# Reading a nanobody interface, one variant at a time

The target is S-adenosylmethionine decarboxylase proenzyme from Aquificota: MAKTLGVHIVADFYGCDSEILKSADKMAEVFEGAVKHANLNKLSSYYHQFEPFGATGVVVISESHLSFHTWPEHGYVAIDVYTCGDHENAFKAFDYIVEKLKPEKIEKEVHFRGVVNEEEEVTFCASVG

The starting binder is a nanobody (VHH): QVQLVESGGGLVQPRGSLRLSCAASGFTYVVYTTSWYRQAPGKEREMVSTIYIASGDPNYSDSVKGRFTISRDNAKNTVYLHMNSLKPEDTAVYYCNARDGYYDPWGQGTQVTVSS

Backbone model:
Amino acid sequence: MAKTLGVHIVADFYGCDSEILKSADKMAEVFEGAVKHANLNKLSSYYHQFEPFGATGVVVISESHLSFHTWPEHGYVAIDVYTCGDHENAFKAFDYIVEKLKPEKIEKEVHFRGVVNEEEEVTFCASVG
Amino acid sequence: QVQLVESGGGLVQPRGSLRLSCAASGFTYVVYTTSWYRQAPGKEREMVSTIYIASGDPNYSDSVKGRFTISRDNAKNTVYLHMNSLKPEDTAVYYCNARDGYYDPWGQGTQVTVSS
Repeated sequence: MAKTLGVHIVADFYGCDSEILKSADKMAEVFEGAVKHANLNKLSSYYHQFEPFGATGVVVISESHLSFHTWPEHGYVAIDVYTCGDHENAFKAFDYIVEKLKPEKIEKEVHFRGVVNEEEEVTFCASVG
Repeated sequence: QVQLVESGGGLVQPRGSLRLSCAASGFTYVVYTTSWYRQAPGKEREMVSTIYIASGDPNYSDSVKGRFTISRDNAKNTVYLHMNSLKPEDTAVYYCNARDGYYDPWGQGTQVTVSS
């Protein structure tokens, strides 16, 4: 079975509480919490507050990144969760965001990125502690 | 193709207990989570509990926290939902769902009925 280097969840959340989606600070709280909950290692982040409302943001982690962009007037947010670490942690972060934003409907795709041959891995694979 | 088979449902008295099983076979892809959902008549399907397969970490909806326990036996490819202190409002069809990031298959469901 081929190994993949990363997992990338892209999702559309519909029917979210527009008051949360209007605020960069509230969205930041959700995404910072997701990183912590999923045991991801935050490196930096940037959040932008739009006028009169709405937000976009990114959290850079050692394992790649998370990001969002809101349309509060539609109750909609576009989300991505990308990690090259333990793939399970992408799903933990995603599930945390779902719990906090409580969307009425989710459309999502999961992409496994960076397929590598396990035989190549054995050539350079040393169990270095 | 992955198949999920739920079992362990039935009729139980209030404050009783049941153990549901979700047995998986035919794996093509790694399964990252297994979740239990339930659907009561006339209601939307709702998440009950999730287990993250590699770590064994559980997650619970507020409505079942403290009463239900999710666990897994990776050697048997089976996930369990231990339901204690059952209430009439727990009456539903319980479904398991495996998340592999490709098909995310569902089982056919098992009925749990808590008499009132």

Numbering runs sequentially along each chain, without an antibody scheme. Nothing here is measured experimentally; all structures and effects on binding are computed predictions.

The site spans target helices carrying H87, E88, F91, K92, F94, D95 and E99, the loop residue D86, and strand residues K108, V110 and F112.

In the binder's CDR1, Y32 rests against target H87, F91 and F112. In CDR2, Y52 lies against target E88 and K92 and hydrogen-bonds to target D95, A54 and S55 hydrogen-bond to target E88, and D57 forms a salt bridge with target K92. In CDR3, R99 touches target F91 and pairs with target D95, Y102 meets target F112, and D104 pairs with target K108.

Each variant is built on and compared with the template, the best design so far, beginning with this one.

## Variant 1

Problem: What do S55R in CDR2 and R99L in CDR3 do?

Solution: They are predicted to weaken binding greatly. S55 loses its hydrogen bonds to target E88, and R99 its contact with target F91 and salt bridge to target D95. The nanobody docks differently, with R55 against target S23 and L99 against target E32. Losing those polar anchors may release the original pose.

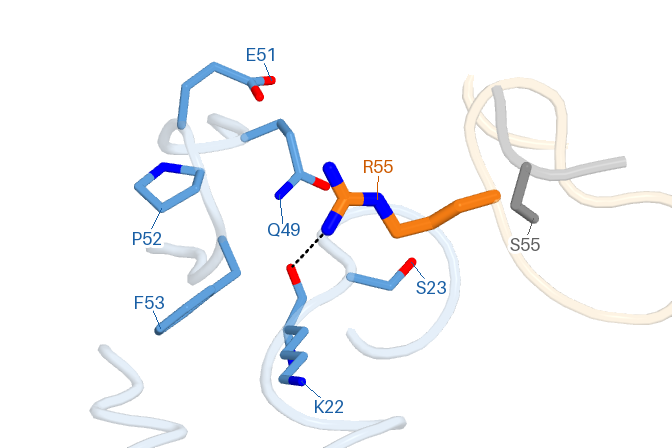
S55R near target S23 and F53, with the old binder laid onto the new pose (old side chain gray, new orange, target residues blue). Throughout, dashed lines are the polar contacts of just the one model drawn; the text goes by what most predictions agree on, which may be fewer bonds.

## Variant 2

Problem: How does V30P in CDR1 fare with G101A and Y102L in CDR3?

Solution: The combination is predicted to be severely damaging, and no reliable pose emerges. V30 has no steady partner in the template, G101 only grazes target V110 and F112, and Y102 rests on target F112. Losing that aromatic pairing could matter, though the mutations cannot be separated.

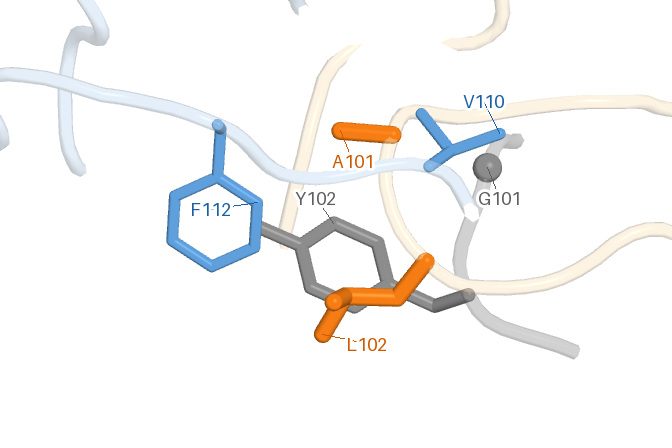
G101A and Y102L beside target V110 and F112.

## Variant 3

Problem: Can CDR2 take Y52H and D57N?

Solution: A large destabilization of the complex is predicted, with the binder's placement uncertain. Histidine may be too short to reproduce the hydrogen bond from Y52 to target D95, and asparagine lacks the charge with which D57 pairs with target K92.

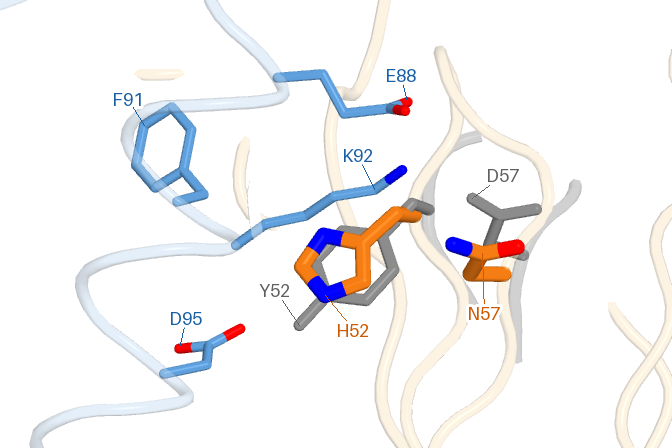
Y52H and D57N laid onto the earlier design's pose, near target E88, K92 and D95.

## Variant 4

Problem: What follows from A54R in CDR2 with R99N and Y102I in CDR3?

Solution: Binding is predicted to weaken sharply, leaving no dependable pose. A54 bonds to target E88 through its backbone, which arginine could also do. Likelier costs are the charge R99 offers target D95 and the ring Y102 offers target F112.

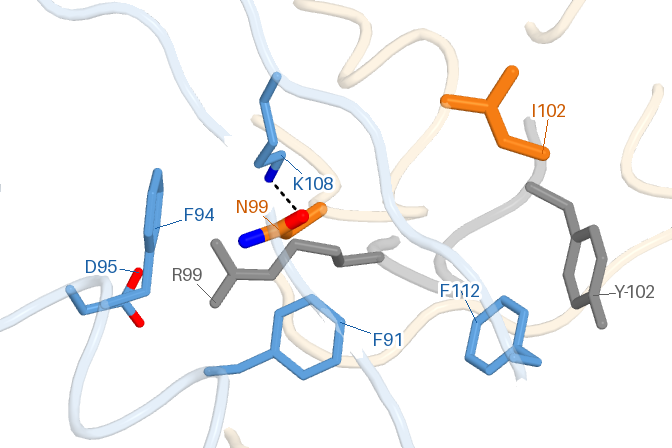
R99N and Y102I near target F91, D95 and F112.

## Variant 5

Problem: What about A54K together with R99N?

Solution: This pair is predicted to be very damaging. K54 keeps the backbone hydrogen bond to target E88 and adds packing and a salt bridge with target D86. N99 still touches target F91 but cannot form a salt bridge with target D95. The lost charge pair apparently outweighs the new one, even with position 99 no longer positive beside target K108.

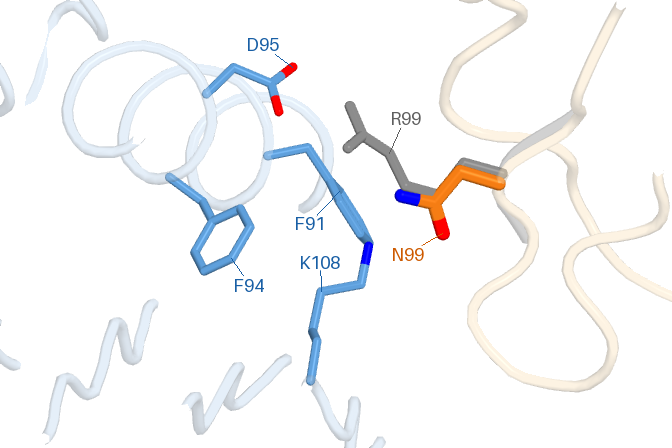
R99N near target F91, D95 and K108.

## Variant 6

Problem: How do V30A, A54S and Y102Q, one in each CDR, affect the complex?

Solution: They are predicted to destabilize it. Position 30 still has no steady partner, and S54 retains the backbone bond to target E88. The visible difference is that Q102 only brushes target F112, suggesting that a polar amide covers this ring less well than tyrosine.

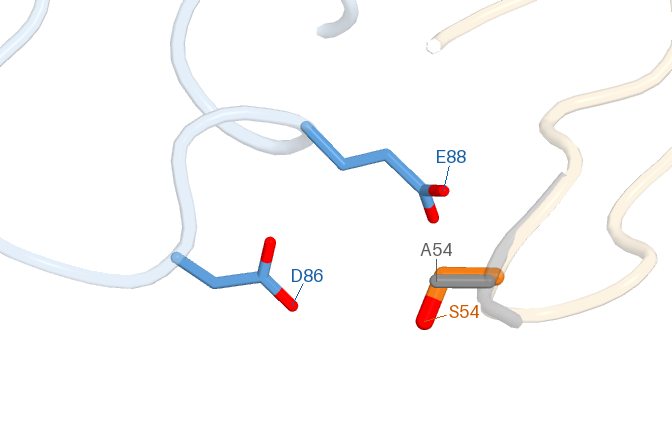
A54S beside target D86 and E88.

## Variant 7

Problem: What happens when A54K is paired with D100T in CDR3?

Solution: The pair is predicted to be advantageous and becomes the template. The pose shifts, and K54 reaches target D86 for a salt bridge while keeping the backbone bond to target E88. T100, like the aspartate before it, hardly meets target F112. Both mutations make the binder more positive, which may suit this acid-rich site. The contrast with variant 5 also points to the value of R99, although position 100 differs too.

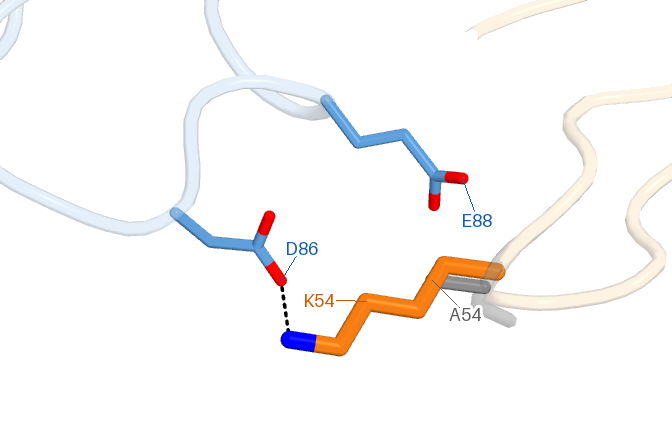
A54K beside target D86 and E88.

## Variant 8

Problem: How does this template respond to K54S, R99N and G101A?

Solution: Much weaker binding is predicted, without a trustworthy pose. Neutral side chains at 54 and 99 give up the salt bridges to target D86 and D95, a plausible cause. G101 only skims target F91, V110 and F112, and the effect of its replacement is obscured.

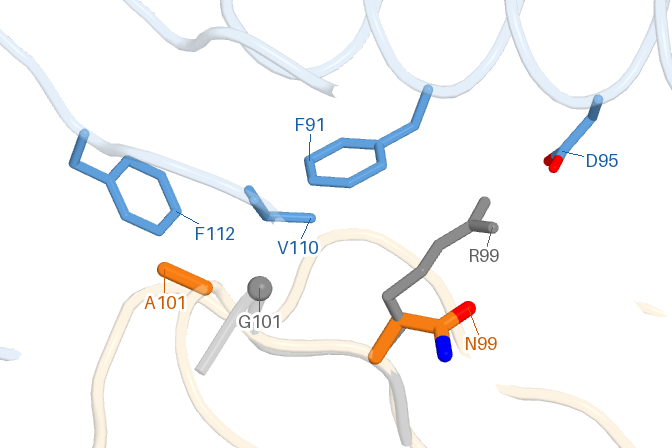
R99N and G101A laid onto the earlier design's pose, near target F91, D95, V110 and F112.

## Variant 9

Problem: What comes of T33S, I53R and G101A, spread over all three CDRs?

Solution: They are predicted to strengthen binding, and all carry into the new template. S33 hydrogen-bonds to target D95, where threonine has no steady contact. A101 nestles against target V110 and F112, its methyl group suiting that nonpolar patch. R53, like isoleucine, only grazes target E88.

As the pose shifts, framework M47 meets target E99 and binder R99 meets target F94, while D57 comes near the like-charged target E88. Y32 leaves target H87, Y102 leaves target F112, and S55 loses a hydrogen bond to target K92. Since G101A also appears in variants 2 and 8, any benefit from it seems to depend on context.

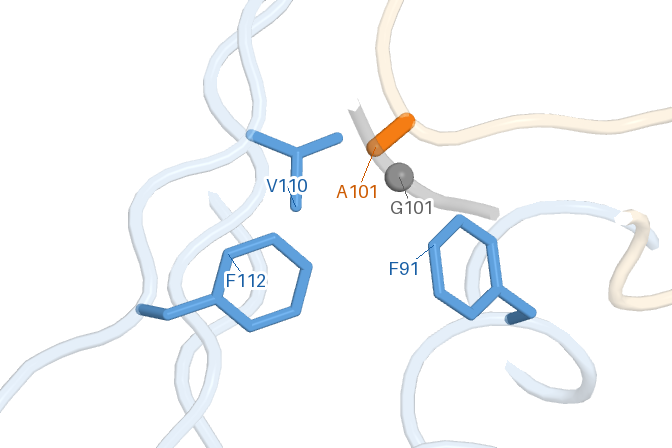
G101A beside target F91, V110 and F112.

## Variant 10

Problem: What is the effect of two glycines, S33G and S55G?

Solution: The complex is predicted to be strongly destabilized, and its pose is unresolved. The mutations remove the hydroxyls with which S33 engages target D95 and S55 engages target E88. Glycine may also loosen both loops.

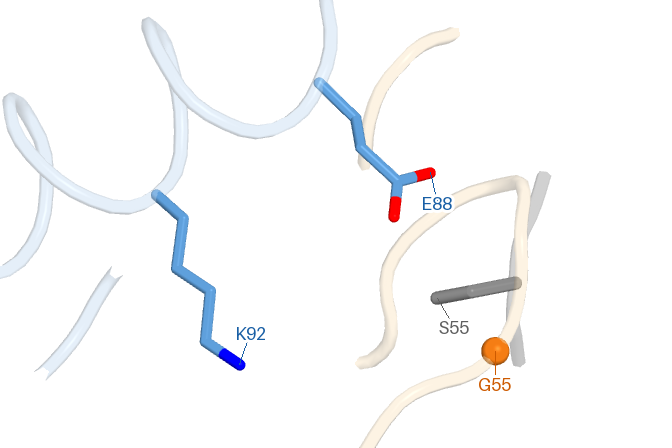
S55G near target E88 and K92.

## Variant 11

Problem: How does CDR2 handle Y52G and R53L?

Solution: The prediction is heavy damage, with no credible pose. Glycine removes the ring lying against target E88 and K92 and the hydroxyl bonded to target D95. That probably matters more than replacing R53, which scarcely reaches target E88.

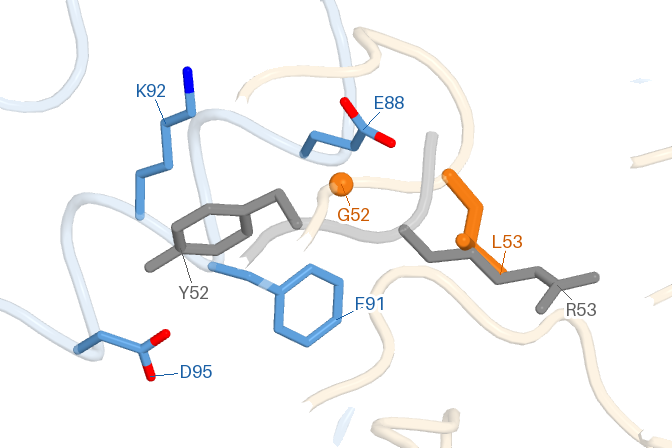
Y52G and R53L near target E88, K92 and D95.

## Variant 12

Problem: What do V31I in CDR1 and Y103L in CDR3 change?

Solution: They are predicted to stabilize the complex, and both enter the template. Position 31 has no steady target contact before or after, and L103 gives up the tyrosine's faint touch on target K108. These contacts do not explain the gain.

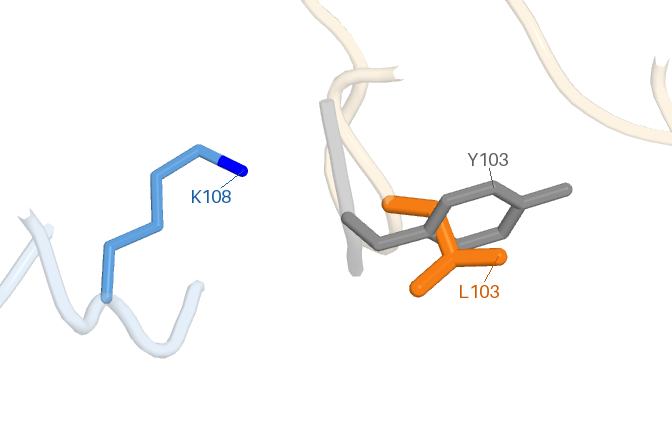
Y103L near target K108.

## Variant 13

Problem: What results from Y52R with D57L in CDR2?

Solution: Predicted binding weakens markedly, and no pose is convincing. Leucine removes the negative charge of D57 near target E88, but also its salt bridge to target K92. Arginine at 52 might pair with target D95, yet it replaces a flat ring with a positive charge beside target K92.

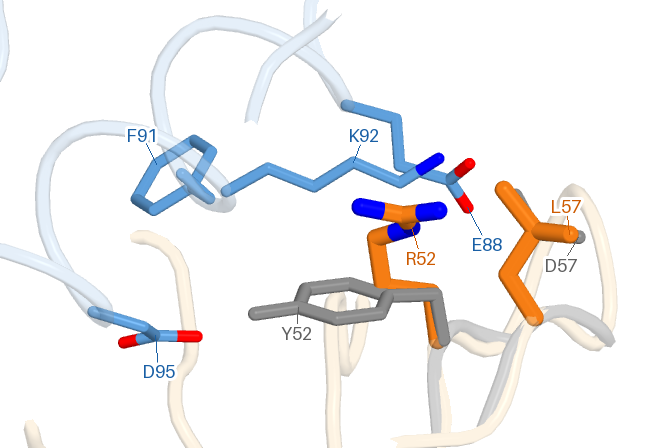
Y52R and D57L laid onto the earlier design's pose, near target E88, K92 and D95.

## Variant 14

Problem: How do Y32L and S33A in CDR1 combine with D104N in CDR3?

Solution: Together they are predicted to be highly damaging, and the binder cannot be placed reliably. They remove the ring against target F91, the hydroxyl bonded to target D95 and the charge paired with target K108. Any of these losses could contribute.

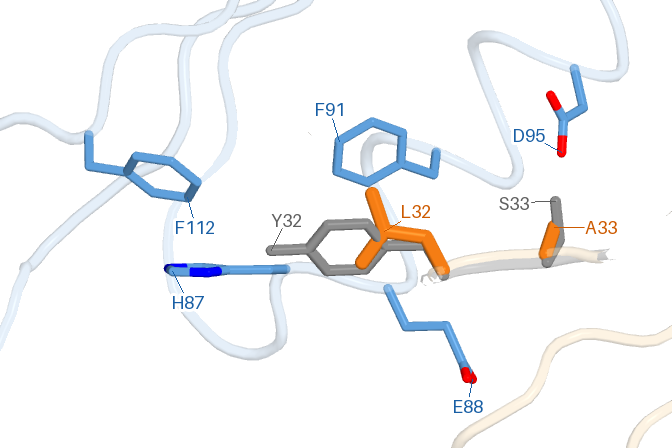
Y32L and S33A laid onto the earlier design's pose, near target F91 and D95.

## Variant 15

Problem: What do V30P in CDR1 and T50R in CDR2 bring?

Solution: They are predicted to be tolerated, with about the same binding, so the template stays. P30, like valine, has no steady partner. Whereas T50 hardly reaches target D95, R50 presses against it and forms salt bridges with target D95 and E99. The cost of pulling these charges from water may cancel the benefit, or the proline may offset it.

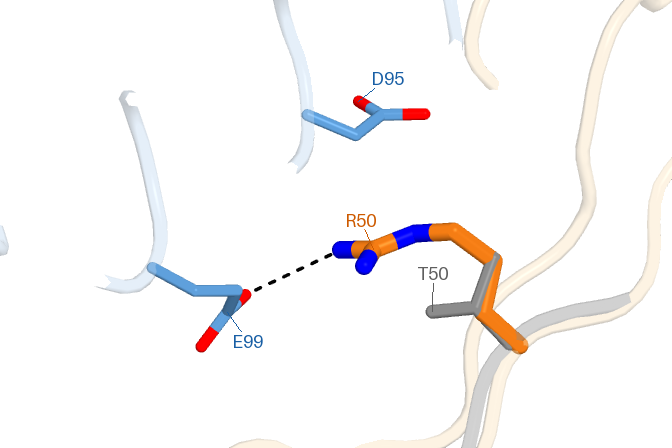
T50R beside target D95 and E99.

## Variant 16

Problem: What happens with Y32I in CDR1 and Y52W and R53Y in CDR2?

Solution: The trio is predicted to destabilize the complex substantially. I32 touches target E88 as well as F91, W52 adds contact with target F91, and Y53 makes a backbone hydrogen bond to target E88. However, the pose shifts, positions 33 and 52 both lose their hydrogen bonds to target D95, and M47 leaves target E99. D57 moves away from target E88, but binder R99 approaches the like-charged target K108. Extra packing seems a poor trade for the hydrogen bonds.

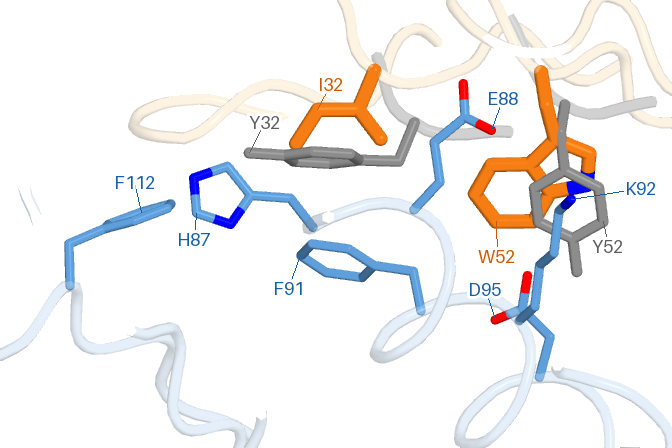
Y52W and Y32I near target E88, F91, K92 and D95.

## Variant 17

Problem: How does the template take Y32H, Y52F and K54E?

Solution: A steep loss of binding is predicted, with the pose left in doubt. Histidine offers target F91 a smaller, more polar ring, phenylalanine lacks the hydroxyl for target D95, and glutamate would likely repel target D86, which K54 attracts. Their separate costs are unknown.

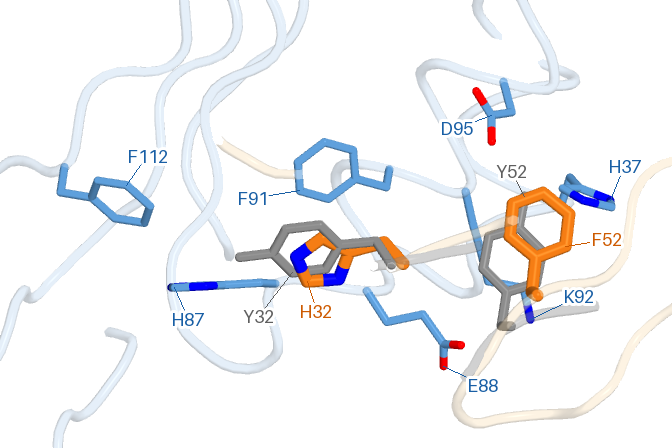
Y52F and Y32H near target F91, K92 and D95.

## The resulting design

The overall best is variant 12: QVQLVESGGGLVQPRGSLRLSCAASGFTYVIYSTSWYRQAPGKEREMVSTIYRKSGDPNYSDSVKGRFTISRDNAKNTVYLHMNSLKPEDTAVYYCNARTAYLDPWGQGTQVTVSS

It carries V31I, T33S, I53R, A54K, D100T, G101A and Y103L, and is predicted to bind far better than the start, with a confidently modelled interface. That model also shows framework Y37 hydrogen-bonding to target E99, and backbone hydrogen bonds from T100 and Y102 to target K108.

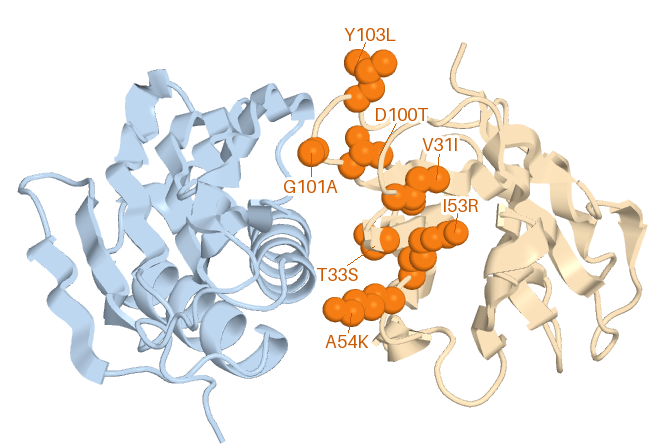
The final complex, target pale blue and binder pale orange, with side chains that differ from the start as orange spheres.

## What this target wants

The predictions favor a binder that surrounds target D95 with a small hydroxyl at 33, tyrosine at 52 and arginine at 99. Every variant replacing Y52 or R99 fares much worse in the predictions, though always alongside other mutations.

Around that center, they favor matched polar partners: K54 for target D86, S55 for target E88, D57 for target K92 and D104 for target K108. The nonpolar surface appears to suit an aromatic residue at 32 against target F91 and alanine at 101 against target V110 and F112. Tyrosine remains the best-supported choice at 102.

The predictions argue against stripping these hydroxyls, neutralizing or reversing the paired charges, and trading hydrogen bonds to target D95 for bulk. Positions 30 and 50 seem more permissive, but added salt bridges do not guarantee stronger predicted binding.